Designing an antibody Fv against a Bacillus heavy-metal-associated domain

The surface covered by this antibody consists of two helices and the loops and strand edges beside them, on a heavy-metal-associated domain-containing protein from Bacillus. It mixes nonpolar side chains with charged groups and exposed backbone. All structures and binding changes described here are computed, and none is measured.

Target sequence: MEKEILKINAMTCNGCGNKVRKVVEGLGAQVSIDIPTRTVEVLYDEVLVTSKQIKDAIESVGYKVS

Starting Fv: VH: QVQLQESGPGLVKPSETLSLTCTVSGGSISSSNDRWGWIRQPPGKGLEWIGSIHSSGSILYNPSLKSRVTISVDTSKNQFSLKMNSMTAADTAVYYCARRDRTPRRQRKKRRSKLEVYWGQGTLVTVSS VL: QSALTQPPSVSGAPGQRVAISCTGSSANIGDDSHVHWYQQLPRTAPKLLIYGKDYRPSGVPDRFSGSQSGTSASLVITGLQPEDEADYFCQSFDVQTVSRVFGTGTKVTVL

This is the structural model for those sequences.
Amino acid sequence: MEKEILKINAMTCNGCGNKVRKVVEGLGAQVSIDIPTRTVEVLYDEVLVTSKQIKDAIESVGYKVS
Amino acid sequence: QVQLQESGPGLVKPSETLSLTCTVSGGSISSSNDRWGWIRQPPGKGLEWIGSIHSSGSILYNPSLKSRVTISVDTSKNQFSLKMNSMTAADTAVYYCARRDRTPRRQRKKRRSKLEVYWGQGTLVTVSS
Amino acid sequence: QSALTQPPSVSGAPGQRVAISCTGSSANIGDDSHVHWYQQLPRTAPKLLIYGKDYRPSGVPDRFSGSQSGTSASLVITGLQPEDEADYFCQSFDVQTVSRVFGTGTKVTVL
């Protein structure tokens, strides 16, 4: 399992966080979101999911990863 | 050992709603890393993913089917379900439920997570007038 | 939704090596999305054969191996056996459609 912390400046509300959560969980990663700091902690198995795949999927639903 | 069984009607009329249930035995739906899915296969053709539900409640659907598909889970019965509205002849297929189990690693860097995927035996659904 | 492209069939004699290609796009295999492979024996449900591009589940013989590079993946069967005659499907995740996609399927015939 690998852990990564992502910054998403546009993620300003719970609705935004829910979209990010759904796409990350849809890939098979675990996710913890903190709206006040606009951060997303992802925990993933590198055999199943890659860091690039997670970031690109978040961006595909409208949220740029810093 | 985990076993999955699809149940529901084998015949559906055009425009009606398909309702299928997948019953799980030998395991629980409640693990935080499990994923449940529905896949179909028209006779003599390939596999098409319909959708999946994560144990957290997050759901993904095939975009081409999303407008008429609903997937749900009932953890008290160890079941998950598929509803598909507005059935047509093109929806005739064998419908499978599947479960992906991920076993956490015991040692950090030496072993990768064990992945297992269980499929039901499949149920043929025919859409005919 | 677009499928991953596989050859419709491949064949080989017992003991030979066969390879099955799986071609996707920049949105799936080319986005570093790990490919999974399923074996489907006649009139049975699919069975997981390879996951995470090159991992074998318990019980899968080591004559099956997977690899992926660029927008493509490959399943290789060495030492082909009569019981390997089946349909084989690749599967990946497409980040643009946020969906799982299967390959078109390949029938392996043992001569």

Numbering is sequential along each chain and follows no antibody scheme. Antibody residues are always marked heavy or light, and unmarked residues belong to the target. Each mutant is made from, and compared with, the parent sequence, meaning the best design so far.

1. Here heavy N33F, heavy R35L and light D32G are examined together. Heavy N33 hydrogen-bonds to Q30, heavy R35 grazes G26, and light D32 lies at the fringe of T50, K52 and Q53. Predicted binding is greatly enhanced, and this mutant becomes the parent sequence. Heavy F33 finds no steady partner, while heavy L35 and light G32 only brush G26 and T50, respectively. These contacts do not explain the gain, and no one substitution can be credited.

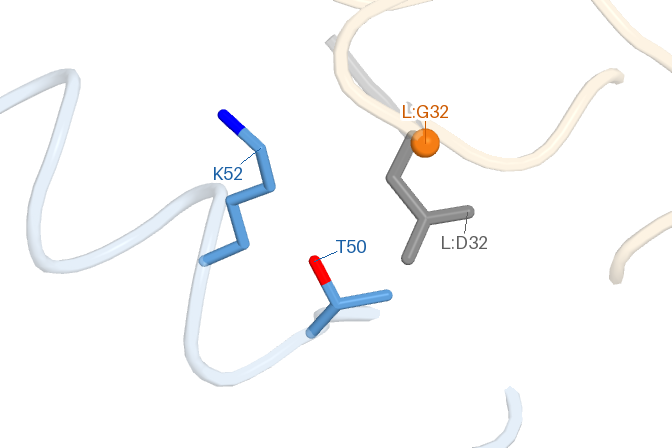
Light D32G near T50 and K52, with the old side chain in gray, the new residue in orange and target residues in blue. The close-ups each come from a single predicted structure, whose polar contacts are dashed; only those that persist from model to model count as bonds in the text.

2. This mutant combines heavy D34N, heavy R102W and light G32D. Heavy R102, in CDR-H3, forms a salt bridge with D45 and rests against M1 and L48; heavy D34 grazes G28, and light G32 grazes T50. The predicted hold on the target loosens greatly. Heavy W102 keeps the same neighbors without the salt bridge, heavy N34 has no steady contact, and light D32 meets T50. Light D31 also loses its salt bridge to K52, so lost charge pairing may contribute.

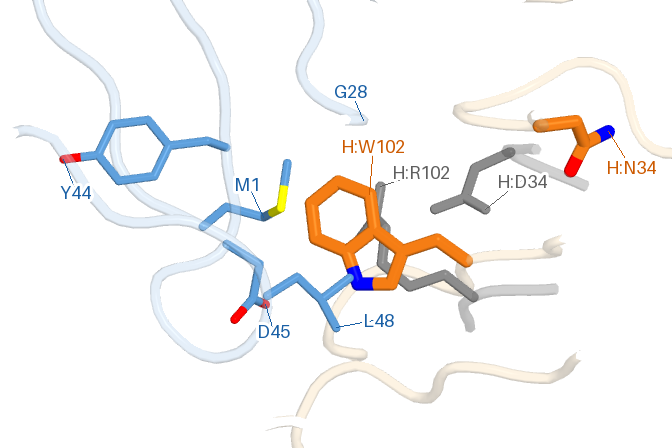
Heavy R102W and heavy D34N, with M1, G28, D45 and L48.

3. Light V95T alters a CDR-L3 valine that lies against Q53, D56 and A57 and bonds to S60 through its backbone. Computed target engagement is reduced. Threonine retains the backbone bond and the A57 contact but loses the packing against Q53 and D56. The two side chains are similar in shape, which suggests that this spot prefers a methyl group to a hydroxyl.

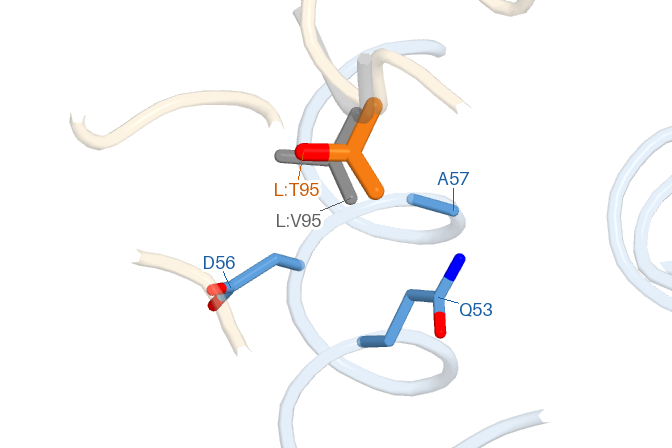
Light V95T beside Q53, D56 and A57.

4. Here heavy L60Y, light F93L and light R100F are examined. Heavy L60 covers K22 and G26, light F93 rests on L27, and light R100 hydrogen-bonds to the G26 backbone. Predicted binding is diminished. Heavy Y60 bonds to the backbone of K22 and G26, and light L93 still reaches L27, but light F100 has no stable partner. Heavy H54 and heavy S58 also stop packing against E25. The losses may outweigh the new bonds, although their separate effects are unknown.

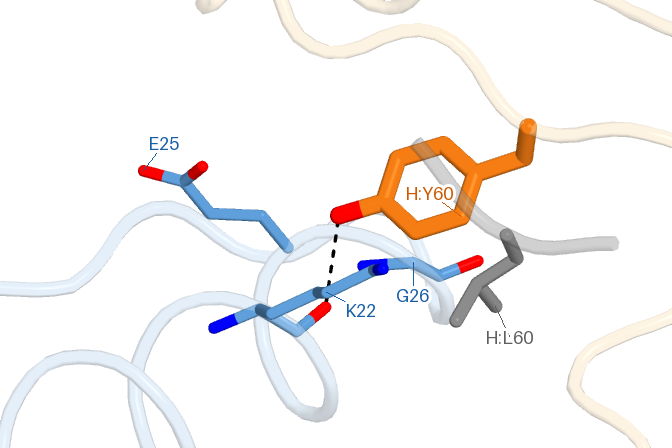
Heavy L60Y with K22, E25 and G26.

5. Light D31S replaces a CDR-L1 aspartate that pairs with K52 while sitting against the like-charged D56. With this substitution, the modelled hold loosens. Serine only skims Q53, and the loop's hydrogen bonds rearrange, with light S33 losing its bond to Q53 and light G32 gaining one through its backbone. The salt bridge appears to be worth more than relief from the nearby repulsion.

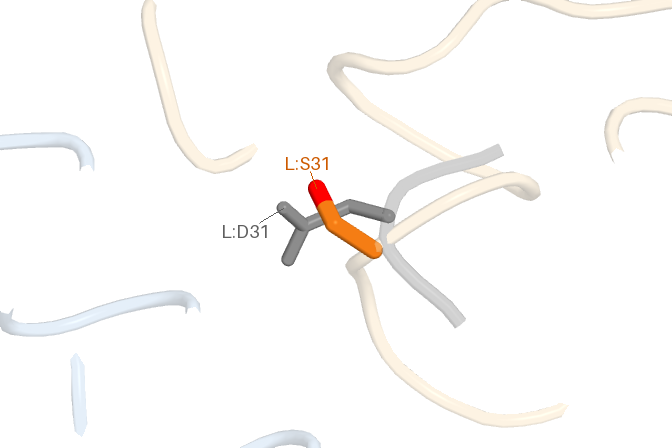
Light D31S, with the parent antibody superimposed on the mutant's pose.

6. Light V95K puts a long, charged side chain where valine contacts Q53, D56 and A57. Predicted engagement falls far below that of the parent sequence. Lysine forms a salt bridge with D56 and preserves the backbone bond to S60, but gives up Q53 and A57. As with threonine, the likely cost is the loss of a close nonpolar fit against the helix, which an exposed ion pair may not repay.

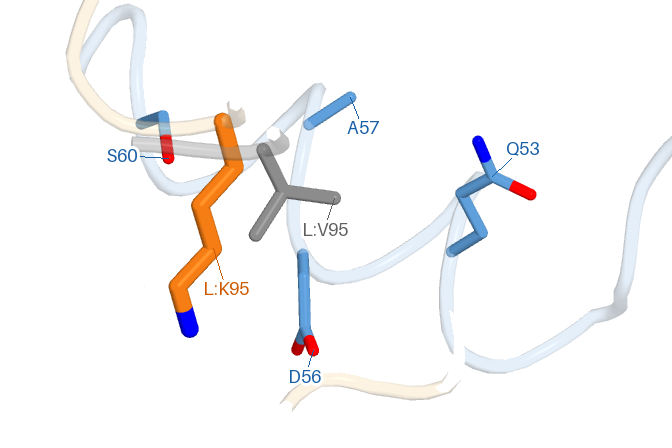
Light V95K among Q53, D56, A57 and S60.

7. Heavy S58G, heavy L60Q and heavy R102Y are examined together. The serine hydrogen-bonds to E25, the leucine lies over K22 and G26, and the arginine pairs with D45 beside M1 and L48. Computed binding is greatly diminished. Heavy G58 bonds to E25 through its backbone, heavy Q60 retains only G26, and heavy Y102 touches L48 and offers D45 a neutral hydrogen bond. Reduced packing and the missing salt bridge could both contribute.

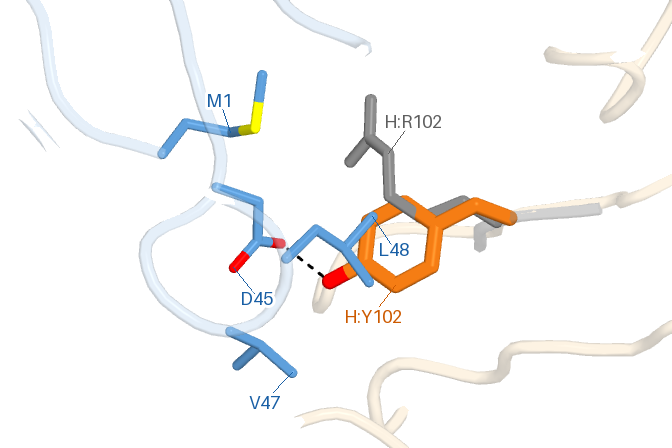
Heavy R102Y with M1, D45, V47 and L48.

8. Heavy S113I removes a CDR-H3 hydroxyl that hydrogen-bonds to D45. The predicted hold is essentially unchanged, and the parent sequence is retained. Isoleucine lies against V47 and L48, while light H34 shifts its hydrogen bond from the backbone of V47 to that of E46. New nonpolar contact may roughly balance what is given up.

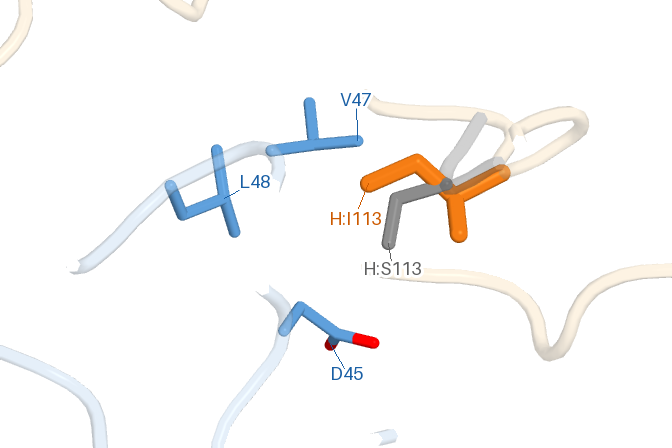
Heavy S113I beside D45, V47 and L48.

9. Light F93L, now made alone, replaces the aromatic ring that rests on L27. Modelled engagement is comparable to that of the parent sequence, and the substitution is not carried forward. Leucine maintains the L27 contact and also reaches V49, so in this background a smaller hydrophobic side chain seems adequate.

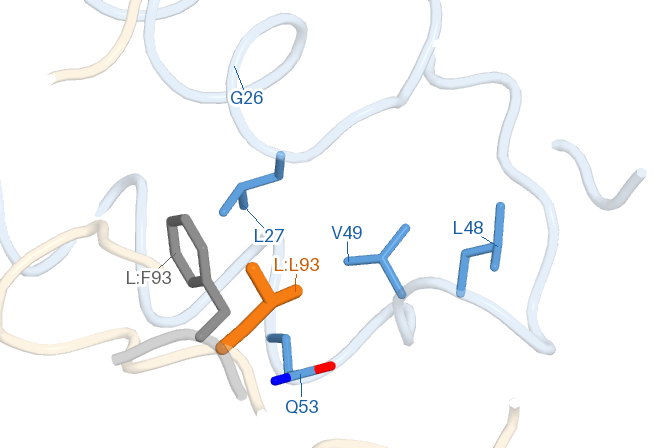
Light F93L with L27, V49 and neighboring target residues.

10. Here heavy L60R is examined, at the CDR-H2 leucine covering K22 and G26. Predicted binding is greatly diminished. The mutant cannot be placed reliably on the target, so its contacts offer no explanation. Repulsion between arginine and K22 is chemically plausible but remains a conjecture.

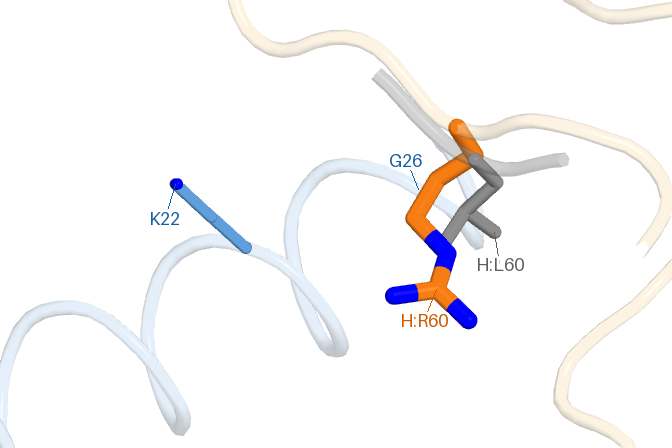
Heavy L60R near K22 and G26.

11. Heavy S58R enlarges a serine that nestles against E25 and hydrogen-bonds to it. The computed hold loosens sharply. Arginine forms a salt bridge with E25 but also presses against the positively charged R21. Elsewhere, heavy L60 loses G26 and light D31 loses its pairing with K52. Bulk and repulsion at this position probably disturb the wider interface.

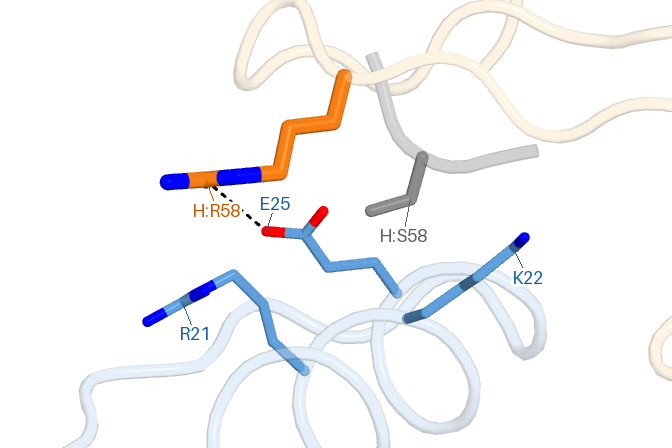
Heavy S58R with R21, K22 and E25.

12. Heavy S113N exchanges the hydroxyl bonded to D45 for an amide. Predicted engagement is about equal to that of the parent sequence, which stays in place. Asparagine makes no lasting target contact. Together with the isoleucine result, this suggests that the serine's hydrogen bond contributes little, since it can be lost even without compensating packing.

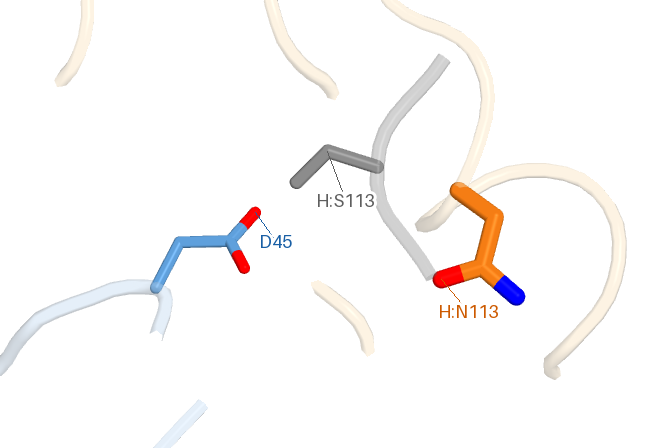
Heavy S113N beside D45.

13. Light S33N, light Y51F and light F93Y are examined together. Light S33 hydrogen-bonds to Q53, the framework residue light Y51 touches V47, and light F93 contacts L27. Binding is predicted to be much diminished. The mutant's pose is too uncertain to assign new contacts or identify a cause. Each substitution looks conservative, yet chemical similarity does not ensure that the combination is tolerated.

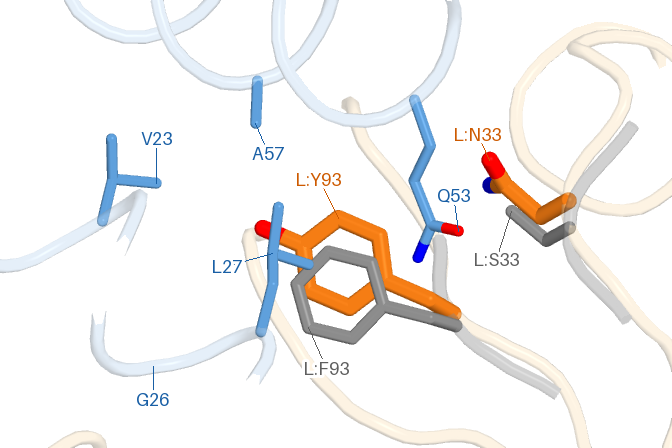
Light F93Y and light S33N, with V23, L27, Q53 and A57.

14. Heavy R102P removes the arginine that pairs with D45 and lies against M1 and L48. The predicted hold tightens, and this mutant becomes the parent sequence. Proline itself only grazes L48, but heavy F33 now settles against M1, Q30 and L43. A compact, rigid residue may give that phenylalanine room to pack. Tryptophan and tyrosine at heavy position 102 are much bulkier, although the substitutions accompanying them prevent a clean comparison.

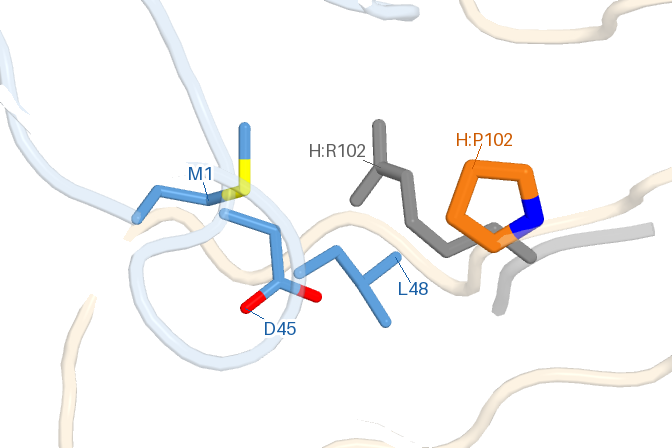
Heavy R102P with M1, D45 and L48.

15. This mutant carries heavy S56Y, heavy P104M and light F93I. Heavy S56 hydrogen-bonds to E25, heavy P104 touches M1, and light F93 rests on L27. Computed engagement is greatly reduced. Heavy M104 and light I93 keep those partners, whereas heavy Y56 scarcely reaches E25. The lost hydrogen bond is the most visible suspect, but a change in loop shape or packing could also matter.

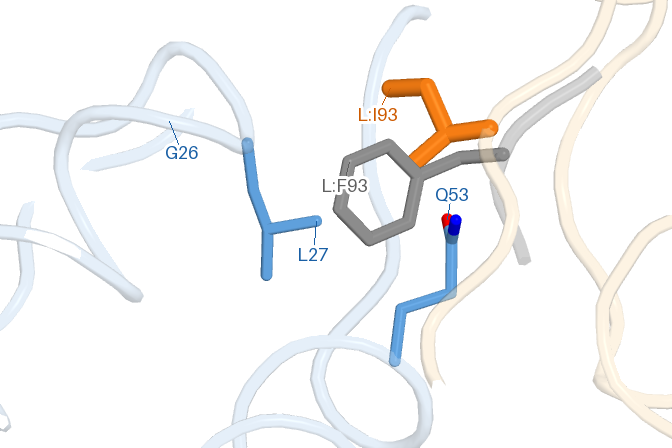
Light F93I beside G26, L27 and Q53.

16. Here light F93L is examined again, replacing the ring on L27 in a parent sequence that now contains heavy P102. Predicted binding is diminished. Leucine still contacts L27, though without the V49 contact seen in mutant 9, and heavy P102 gains packing against L48. The contacts give no clear cause, but the comparison shows that a substitution neutral in one background can be costly in another.

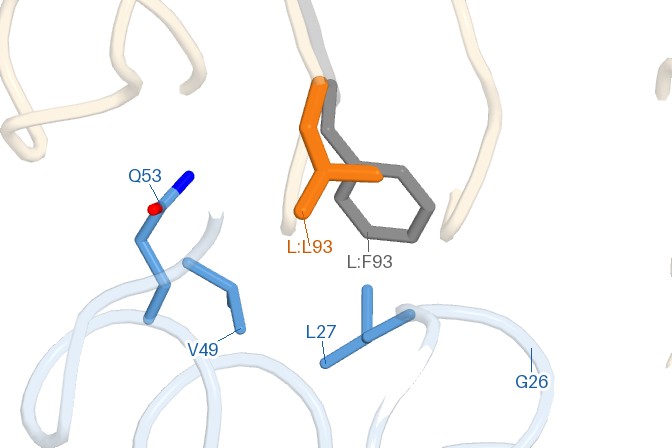
Light F93L with G26, L27, V49 and Q53.

17. Heavy H54S shortens a CDR-H2 histidine that leans on E25 and hydrogen-bonds to the A29 backbone. The modelled hold tightens, and the substitution enters the parent sequence. Serine bonds directly to E25, joining heavy S56 and heavy S58. A cluster of small hydroxyl donors probably suits this carboxylate, satisfying it without bringing positive charge near R21.

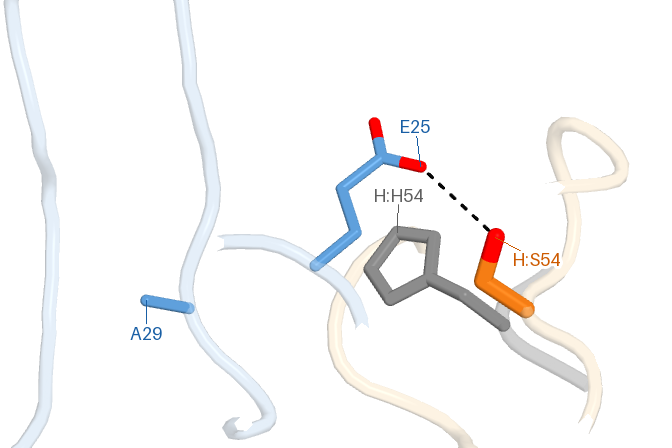
Heavy H54S beside E25 and A29.

18. This mutant combines light H34Y, light F93L and light V95T. Light H34 bonds to the V47 backbone and contacts V47 and T50, light F93 covers L27, and light V95 lies along Q53, D56 and A57. Predicted engagement is greatly reduced. Light Y34 touches E46 and V47 but loses the hydrogen bond and T50. Light L93 contacts L27 and Q53, and light T95 keeps the valine's partners. Both of these substitutions have been unfavorable alone, so the loss cannot be assigned solely to the tyrosine.

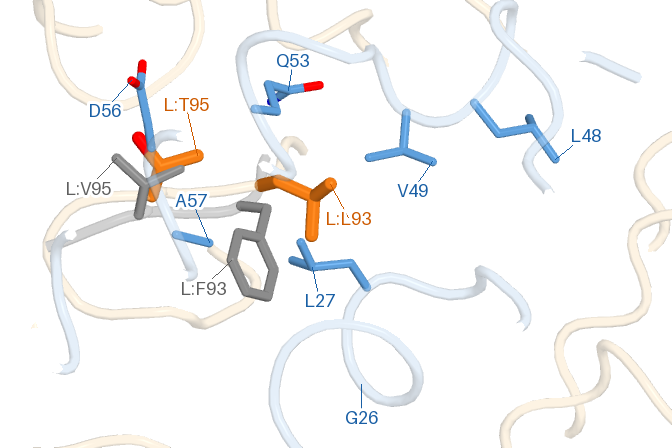
Light V95T and light F93L, with L27, Q53, D56 and A57.

The best design is mutant 17, which carries heavy N33F, heavy R35L, heavy H54S, heavy R102P and light D32G. It is predicted to bind far better than the starting Fv, and its interface is modelled with confidence.

Final sequence: VH: QVQLQESGPGLVKPSETLSLTCTVSGGSISSSFDLWGWIRQPPGKGLEWIGSISSSGSILYNPSLKSRVTISVDTSKNQFSLKMNSMTAADTAVYYCARRDPTPRRQRKKRRSKLEVYWGQGTLVTVSS VL: QSALTQPPSVSGAPGQRVAISCTGSSANIGDGSHVHWYQQLPRTAPKLLIYGKDYRPSGVPDRFSGSQSGTSASLVITGLQPEDEADYFCQSFDVQTVSRVFGTGTKVTVL

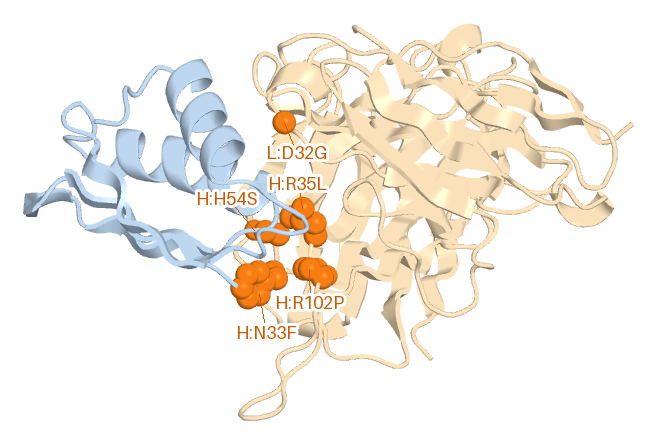
The final complex, with the target in pale blue, the antibody in pale orange and side chains that differ from the start as orange spheres.

Around the target's first helix, the predictions favor small hydrogen-bond donors for E25, supplied by serines at heavy positions 54, 56 and 58. Nonpolar residues cover the adjacent surface: heavy L60 on K22 and G26, heavy L35 on G26 and G28, and light F93 on L27, where phenylalanine is the most dependable choice tried. Light R100 bonds to the G26 backbone. Nearby, the favored arrangement has aromatic heavy F33 across M1, A29, Q30 and L43, with a compact proline at heavy position 102.

Along the second helix and the loop before it, the predictions favor an acidic light D31 for K52 and a small, nonpolar light V95 against Q53, D56 and A57. The best design also keeps the hydrogen bonds of light S33 and light H34, although neither residue is tested alone. Heavy position 113 tolerates both polar and nonpolar replacements.

The predictions argue against long, positively charged side chains at heavy 58, heavy 60 and light 95, even where a salt bridge can form, and against a hydroxyl at light 95. On this surface, they generally favor close fit and well-placed small donors over added charge pairs.